# Mutations in a nanobody designed against an LpdD-like protein

The target was a bacterial LpdD-like chaperone-like domain-containing protein.

Target sequence: MDFTVKTNKGAYDIEAYVRFIGQDVLVAISGGEKPHIGAVSVAQPRPSLRDPEVTSATASVICLLGHKEDALAKSISEVLAAKLNTQVVVTAGIHWDNLTKEGIQTVVQNSRSLLDMILEKIITGSQK

Starting nanobody, numbered sequentially along the chain: EVQLVESGGGLVQAGGSLRLSCAASGFTAGTYIMGWYRQAPGKQRVVVASILSDDYILYANSVKGRFTISRDNAKNTVYLQMNSLKPEDTAVYYCARFRLEEYGPIFSWGQGTQVTVSS

Co-folded model of the target and the binder:
Amino acid sequence: MDFTVKTNKGAYDIEAYVRFIGQDVLVAISGGEKPHIGAVSVAQPRPSLRDPEVTSATASVICLLGHKEDALAKSISEVLAAKLNTQVVVTAGIHWDNLTKEGIQTVVQNSRSLLDMILEKIITGSQK
Amino acid sequence: EVQLVESGGGLVQAGGSLRLSCAASGFTAGTYIMGWYRQAPGKQRVVVASILSDDYILYANSVKGRFTISRDNAKNTVYLQMNSLKPEDTAVYYCARFRLEEYGPIFSWGQGTQVTVSS
């Protein structure tokens, strides 16, 4: 099973391709003017240290090009692994030339929206 | 054997409230992703509310602020408190357990309970 979701804010929109490999989840995030992969993160779920009945996650990150892509890949992989209680691999590649401070804030907001869209799509399931 | 049994549906006037219950057996509901889904006549089954593995709660935008999902682990039961009901909330409501398996997402469904909201 796989699917794609894309933000629709009109500016700095990003998309995620999501594929299930058994119970594991692969997510490829892209956006901007030049497609690429800038970071990869592997997150594994584990019991929370504060409350063993609540799921948390730990990620390992490889940064290929930029610090913001590694933080994005890490954050999304950890959040999805904890929420879904499964291993999640995220690749992220986001690039716009001359990105303003306001543009960066928009990308961050779109990243949070993208995460919610991924979760909603997964837990709704296909009714096909 | 996994079983999910919904109760608490019925006929209610617009603006009213209902509380749905989902009694789970054959598994521990508190360790799984649990959700409420609804299916209006002629429409696809859609998510209403879900409790994820890290206890994060997700609501459909159409019910946010009006519906509250909760669970009681001692009773192995998941609830949906529905306030300020509207005619468009009319549907069969299903409780579901979600898990990821070798072939992707797997749902276990209850039989459903009818909710009818009159204008």

All structures and binding outcomes below came from computational predictions, not measurements.

## Step 1. S53R, F98Y and E102I

In the starting binder, the first reference, S53 (CDR2) formed backbone hydrogen bonds with target T55 and K83 and touched N85. In CDR3, F98 contacted target I122, and E102 paired its backbone with target G22. According to the model, S53R, F98Y and E102I together likely diminished binding greatly. No reliable pose emerged, so contacts could not show which mutation was responsible.

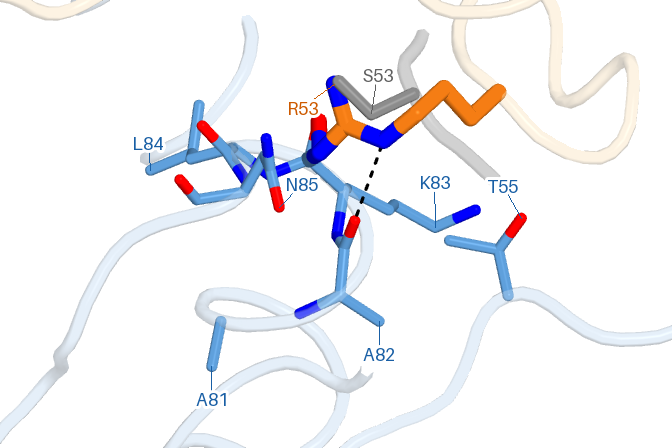
S53R (old side chain gray, new orange) is shown with target T55, K83 and N85 (blue). Dashes in these pictures mark polar contacts in a single prediction; a bond that most other predictions lack is treated as absent in the text.

## Step 2. L52D and S53N

These mutations replaced binder L52, which lay against target K83, L119 and I123, and its backbone-bonded neighbor S53. With L52D and S53N, predicted binding went down sharply. The variant could not be placed confidently. A carboxylate in a largely nonpolar site was a plausible cost, although L52D was not tested alone.

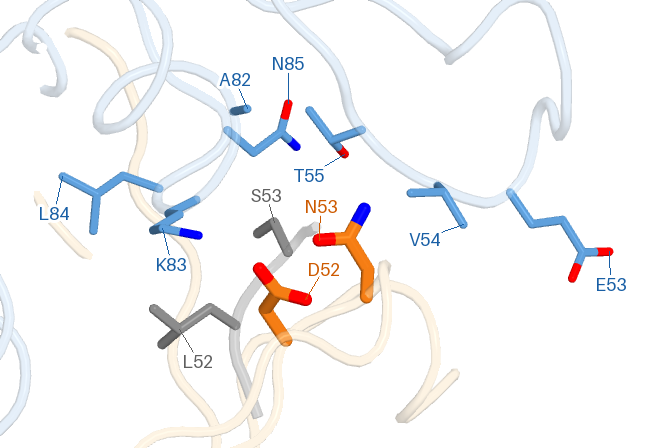
L52D and S53N are overlaid on the reference pose, with target V54, T55 and K83.

## Step 3. Y56W, L100W and G104Y

Binder Y56 (CDR2) rested on target K83. In CDR3, L100 contacted target F20, Q23 and T86, and G104 grazed target F20 and G22. The net prediction for Y56W, L100W and G104Y was much poorer binding. All three added bulk, suggesting crowding, but the pose was too uncertain to confirm this.

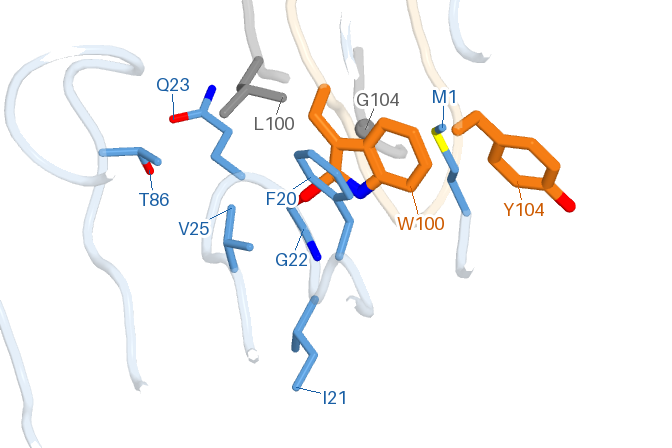
L100W and G104Y are shown with target F20, G22, Q23 and T86.

## Step 4. S53T

This mutation added a methyl group to binder S53, whose backbone bonded to target T55 and K83. Placed in the reference, S53T appeared unfavorable to predicted binding. No dependable pose was available to explain the decline. The branched side chain may have fitted poorly among the starting binder's residues.

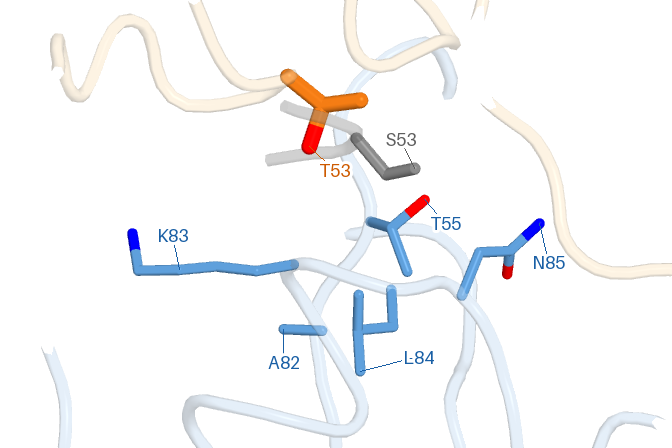
S53T is shown with target T55 and A82 through N85.

## Step 5. L52I, L58I and F107Y

Binder L52 contacted target K83, L119 and I123, while binder L58 (CDR2) only brushed I123. F107 (CDR3) lay on target I123 and G125. With L52I, L58I and F107Y, the modelled association deteriorated markedly. Although each substitution was conservative, the pose was unresolved and the cause remained unclear.

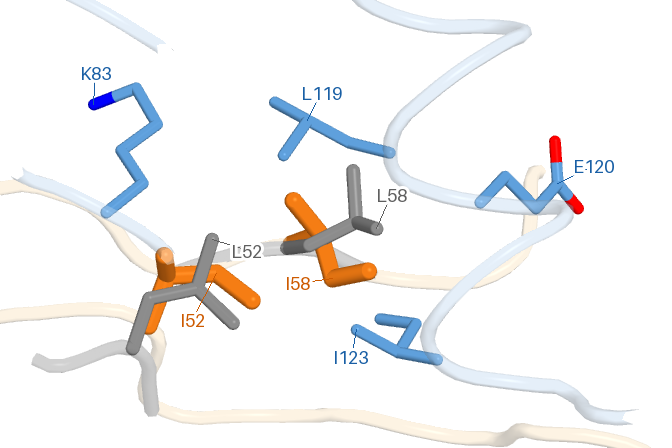
L52I and L58I are overlaid on the reference pose, with target K83, L119, E120 and I123.

## Step 6. S53E, Y56N and F107Y

Binder S53 and Y56 both engaged target K83, and binder F107 touched target I123 and G125. Once S53E, Y56N and F107Y were introduced, the binder was predicted to bind far more loosely. There was no trustworthy pose to interpret. F107Y had now appeared in two poor variants, but neither isolated its effect.

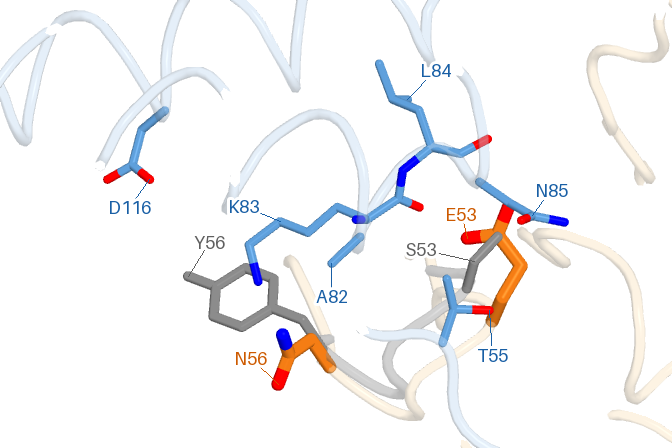
S53E and Y56N are overlaid on the reference pose, with target T55, K83, N85 and D116.

## Step 7. L52F and L58M

Binder L52 sat against target K83, L119 and I123, whereas binder L58 scarcely reached I123. The model indicated that L52F and L58M together likely enhanced binding, and this variant became the reference.

F52 retained contact with target K83 and L119, and M58 spread along the target helix over D116, L119 and E120. Binder Y56 gained a hydrogen bond to target D116. Meanwhile, binder S53 lost its backbone bonds and binder I33 left target L84. Broader coverage of the helix by the ring and the flexible methionine may have outweighed these losses.

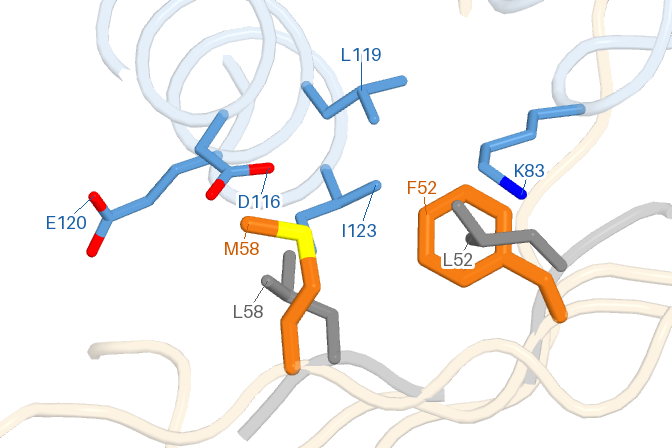
L52F and L58M are shown with target K83, D116, L119, E120 and I123.

## Step 8. E101D

Binder E101 (CDR3) made only marginal contact with target G22 and Q23. Predicted binding went up with E101D, which was carried forward. D101 formed a backbone hydrogen bond with target Q23. Binder Y37 gained packing against target I123, while binder P105 left target M1. Because the charge was unchanged, the shorter side chain may have helped by letting the loop backbone settle against the target.

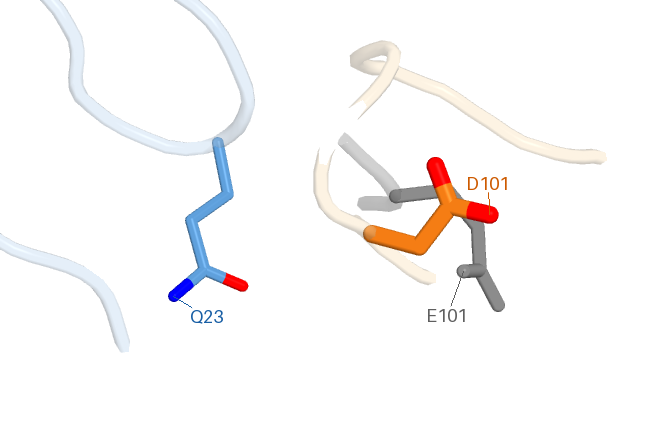
E101D is shown with target Q23.

## Step 9. L100W

In the reference, binder L100 rested against target F20 and T86. The computed result for L100W was poorer binding, and the mutation was discarded.

W100 contacted target F20 and I122 in a shifted pose. Binder S53 recovered its backbone bonds and binder T31 bonded to target N85, but binder Y37, M58 and P105 lost packing against target I123, D116 and F20, respectively. The indole was probably too large to fit without disturbing other contacts.

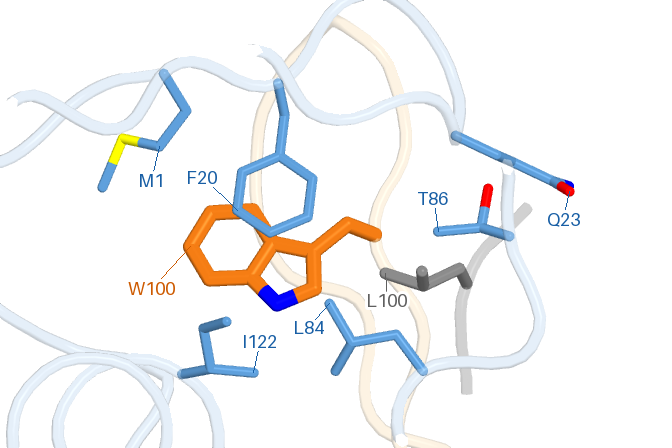
L100W is shown with target F20, T86 and I122.

## Step 10. F98L

Binder F98 lay against the target's helical I122 and I123. In this background, F98L seemed favorable to modelled binding, and it entered the reference.

L98 kept both contacts. Binder T31 and S53 gained backbone hydrogen bonds to target N85 and T55, respectively, and binder S50 met target I123. Binder Y37 and F107 lost packing against that isoleucine, and binder L100 left target T86. A smaller hydrophobic residue may have allowed CDR1 and CDR2 to seat more closely.

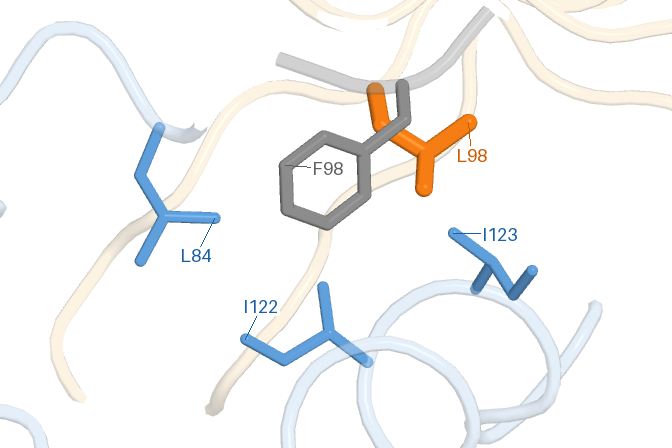
F98L is shown with target L84, I122 and I123.

## Step 11. Y103N

Binder Y103 (CDR3) only grazed target M1. With Y103N, the predicted association seemed to hold, and the reference was unchanged. N103 made similarly faint contact, suggesting that the ring had contributed little.

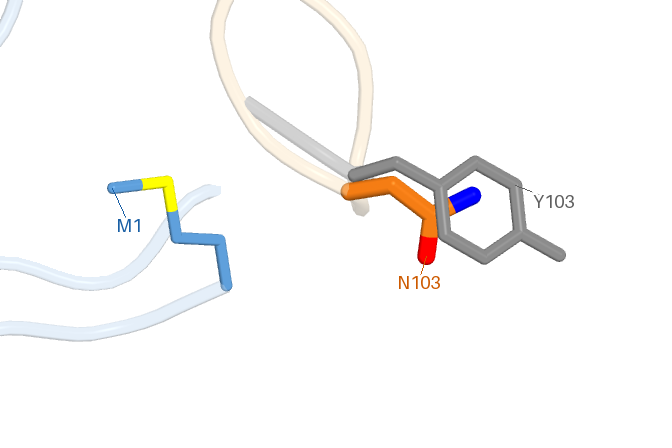
Y103N is shown with target M1.

## Step 12. M58N and P105Q

Binder M58 covered target D116, L119, E120 and I123, and P105 (CDR3) touched target F20 and I122. After M58N and P105Q, the binder was expected to bind about as before, and neither was retained.

N58 kept only target I123, and binder Y56 lost its bond to target D116. Q105 contacted target M1 and hydrogen-bonded to the backbone of target I122 and T124, while binder D101 and E102 added bonds to target M1 and G22. The new polar contacts may have offset the reduced helix coverage.

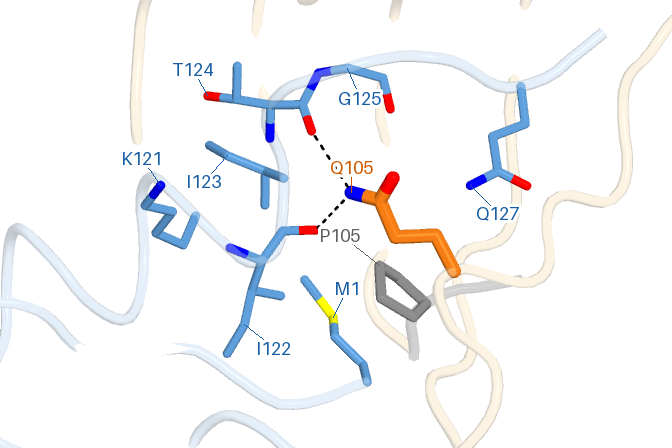
P105Q is shown with target M1, I122 and T124.

## Step 13. M58H, E102N and P105L

Binder M58 lay along the target helix, E102 shared backbone bonds with target M1 and G22, and binder P105 contacted target F20 and I122. By the model's account, M58H, E102N and P105L likely diminished binding, so the reference stood.

H58 bonded to target E120 and touched I123 but covered less of the helix, and binder Y56 again lost its bond to target D116. N102 lost the backbone pairing, whereas L105 kept the proline's partners. The losses around positions 58 and 102 were plausible causes but could not be separated.

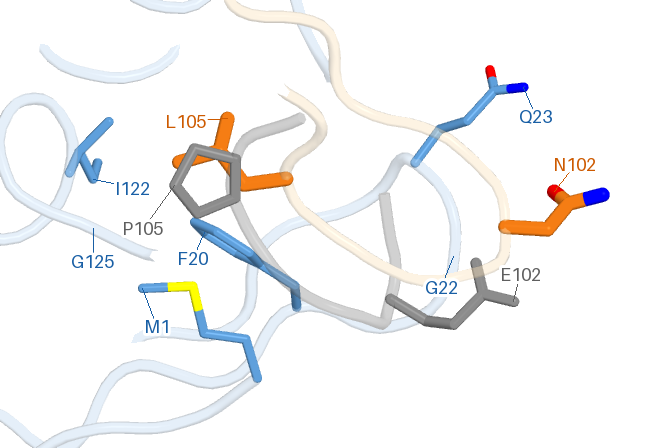
E102N and P105L are shown with target M1, F20, G22 and I122.

## Step 14. I33V, S53T and Y103N

Binder I33 (CDR1) lightly touched target K83, L84, I122 and I123. Binder S53 bonded to target T55 and K83, and binder Y103 grazed target M1. With I33V, S53T and Y103N, computed binding went up, and the variant became the reference.

Binder V33 and F52 now packed against target L84. T53 preserved the backbone pairing and added hydrogen bonds to the backbone of target A82, K83 and N85, while N103 remained peripheral. Y103N alone had been neutral, which pointed toward I33V, S53T or both. Since S53T had been unfavorable in step 4, its fit probably depended on accompanying changes such as V33 or F52.

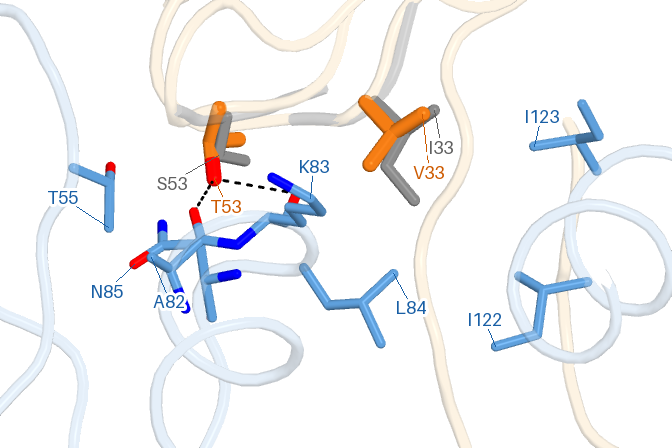
I33V and S53T are shown with target T55, A82 through N85, and I123.

## Step 15. N103H

Binder N103 made only glancing contact with target M1. The overall prediction for N103H was essentially unaffected binding, and the mutation was not kept. H103 hardly engaged M1 either, consistent with a tolerant position at the interface's edge.

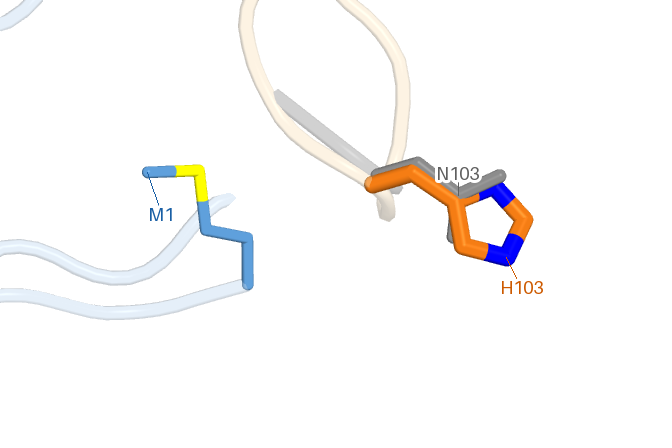
N103H is shown with target M1.

## The best design and what the predictions favored

The step 14 design was the best overall and was predicted to bind far better than the start, with a confidently modelled interface. It carried I33V, L52F, S53T, L58M, F98L, E101D and Y103N.

Final sequence: EVQLVESGGGLVQAGGSLRLSCAASGFTAGTYVMGWYRQAPGKQRVVVASIFTDDYIMYANSVKGRFTISRDNAKNTVYLQMNSLKPEDTAVYYCARLRLDENGPIFSWGQGTQVTVSS

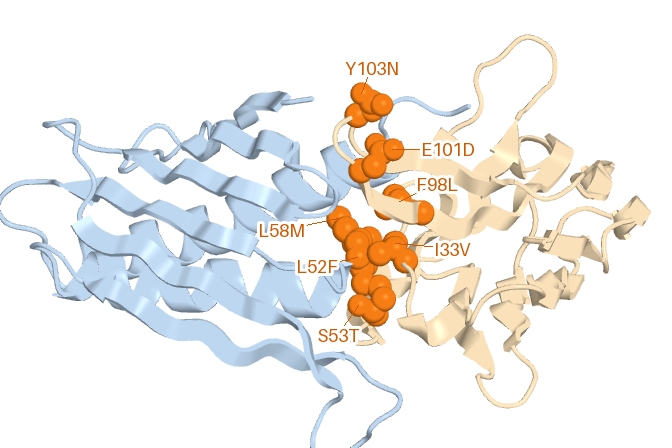
The final complex shows the target in pale blue and the binder in pale orange, with side chains that differ from the start as orange spheres.

The predictions favored hydrophobic coverage of target F20, L84, L119, I122 and I123 by side chains of suitable size. In CDR2, this meant aromatic F52 together with flexible M58. In CDR3, leucine outperformed phenylalanine at position 98 and tryptophan at position 100. Binder V33 and P105 added compact nonpolar contacts.

Polar interactions bordered this patch. Binder position 53 carried a small hydroxyl-bearing residue that bonded to the target backbone at T55 and around K83, with threonine favored only in the later combination. Binder D54 formed a salt bridge with target K83, binder Y56 bonded to target D116, and the backbone of binder E102 paired with target M1 and G22. Position 101 favored aspartate over glutamate, while position 103 tolerated every residue tried.

The predictions argued most directly against tryptophan at position 100. Combined mutations also suggested avoiding aspartate or isoleucine at 52, larger or charged residues at 53, replacement of Y56, and changes that break the backbone pairing at 102.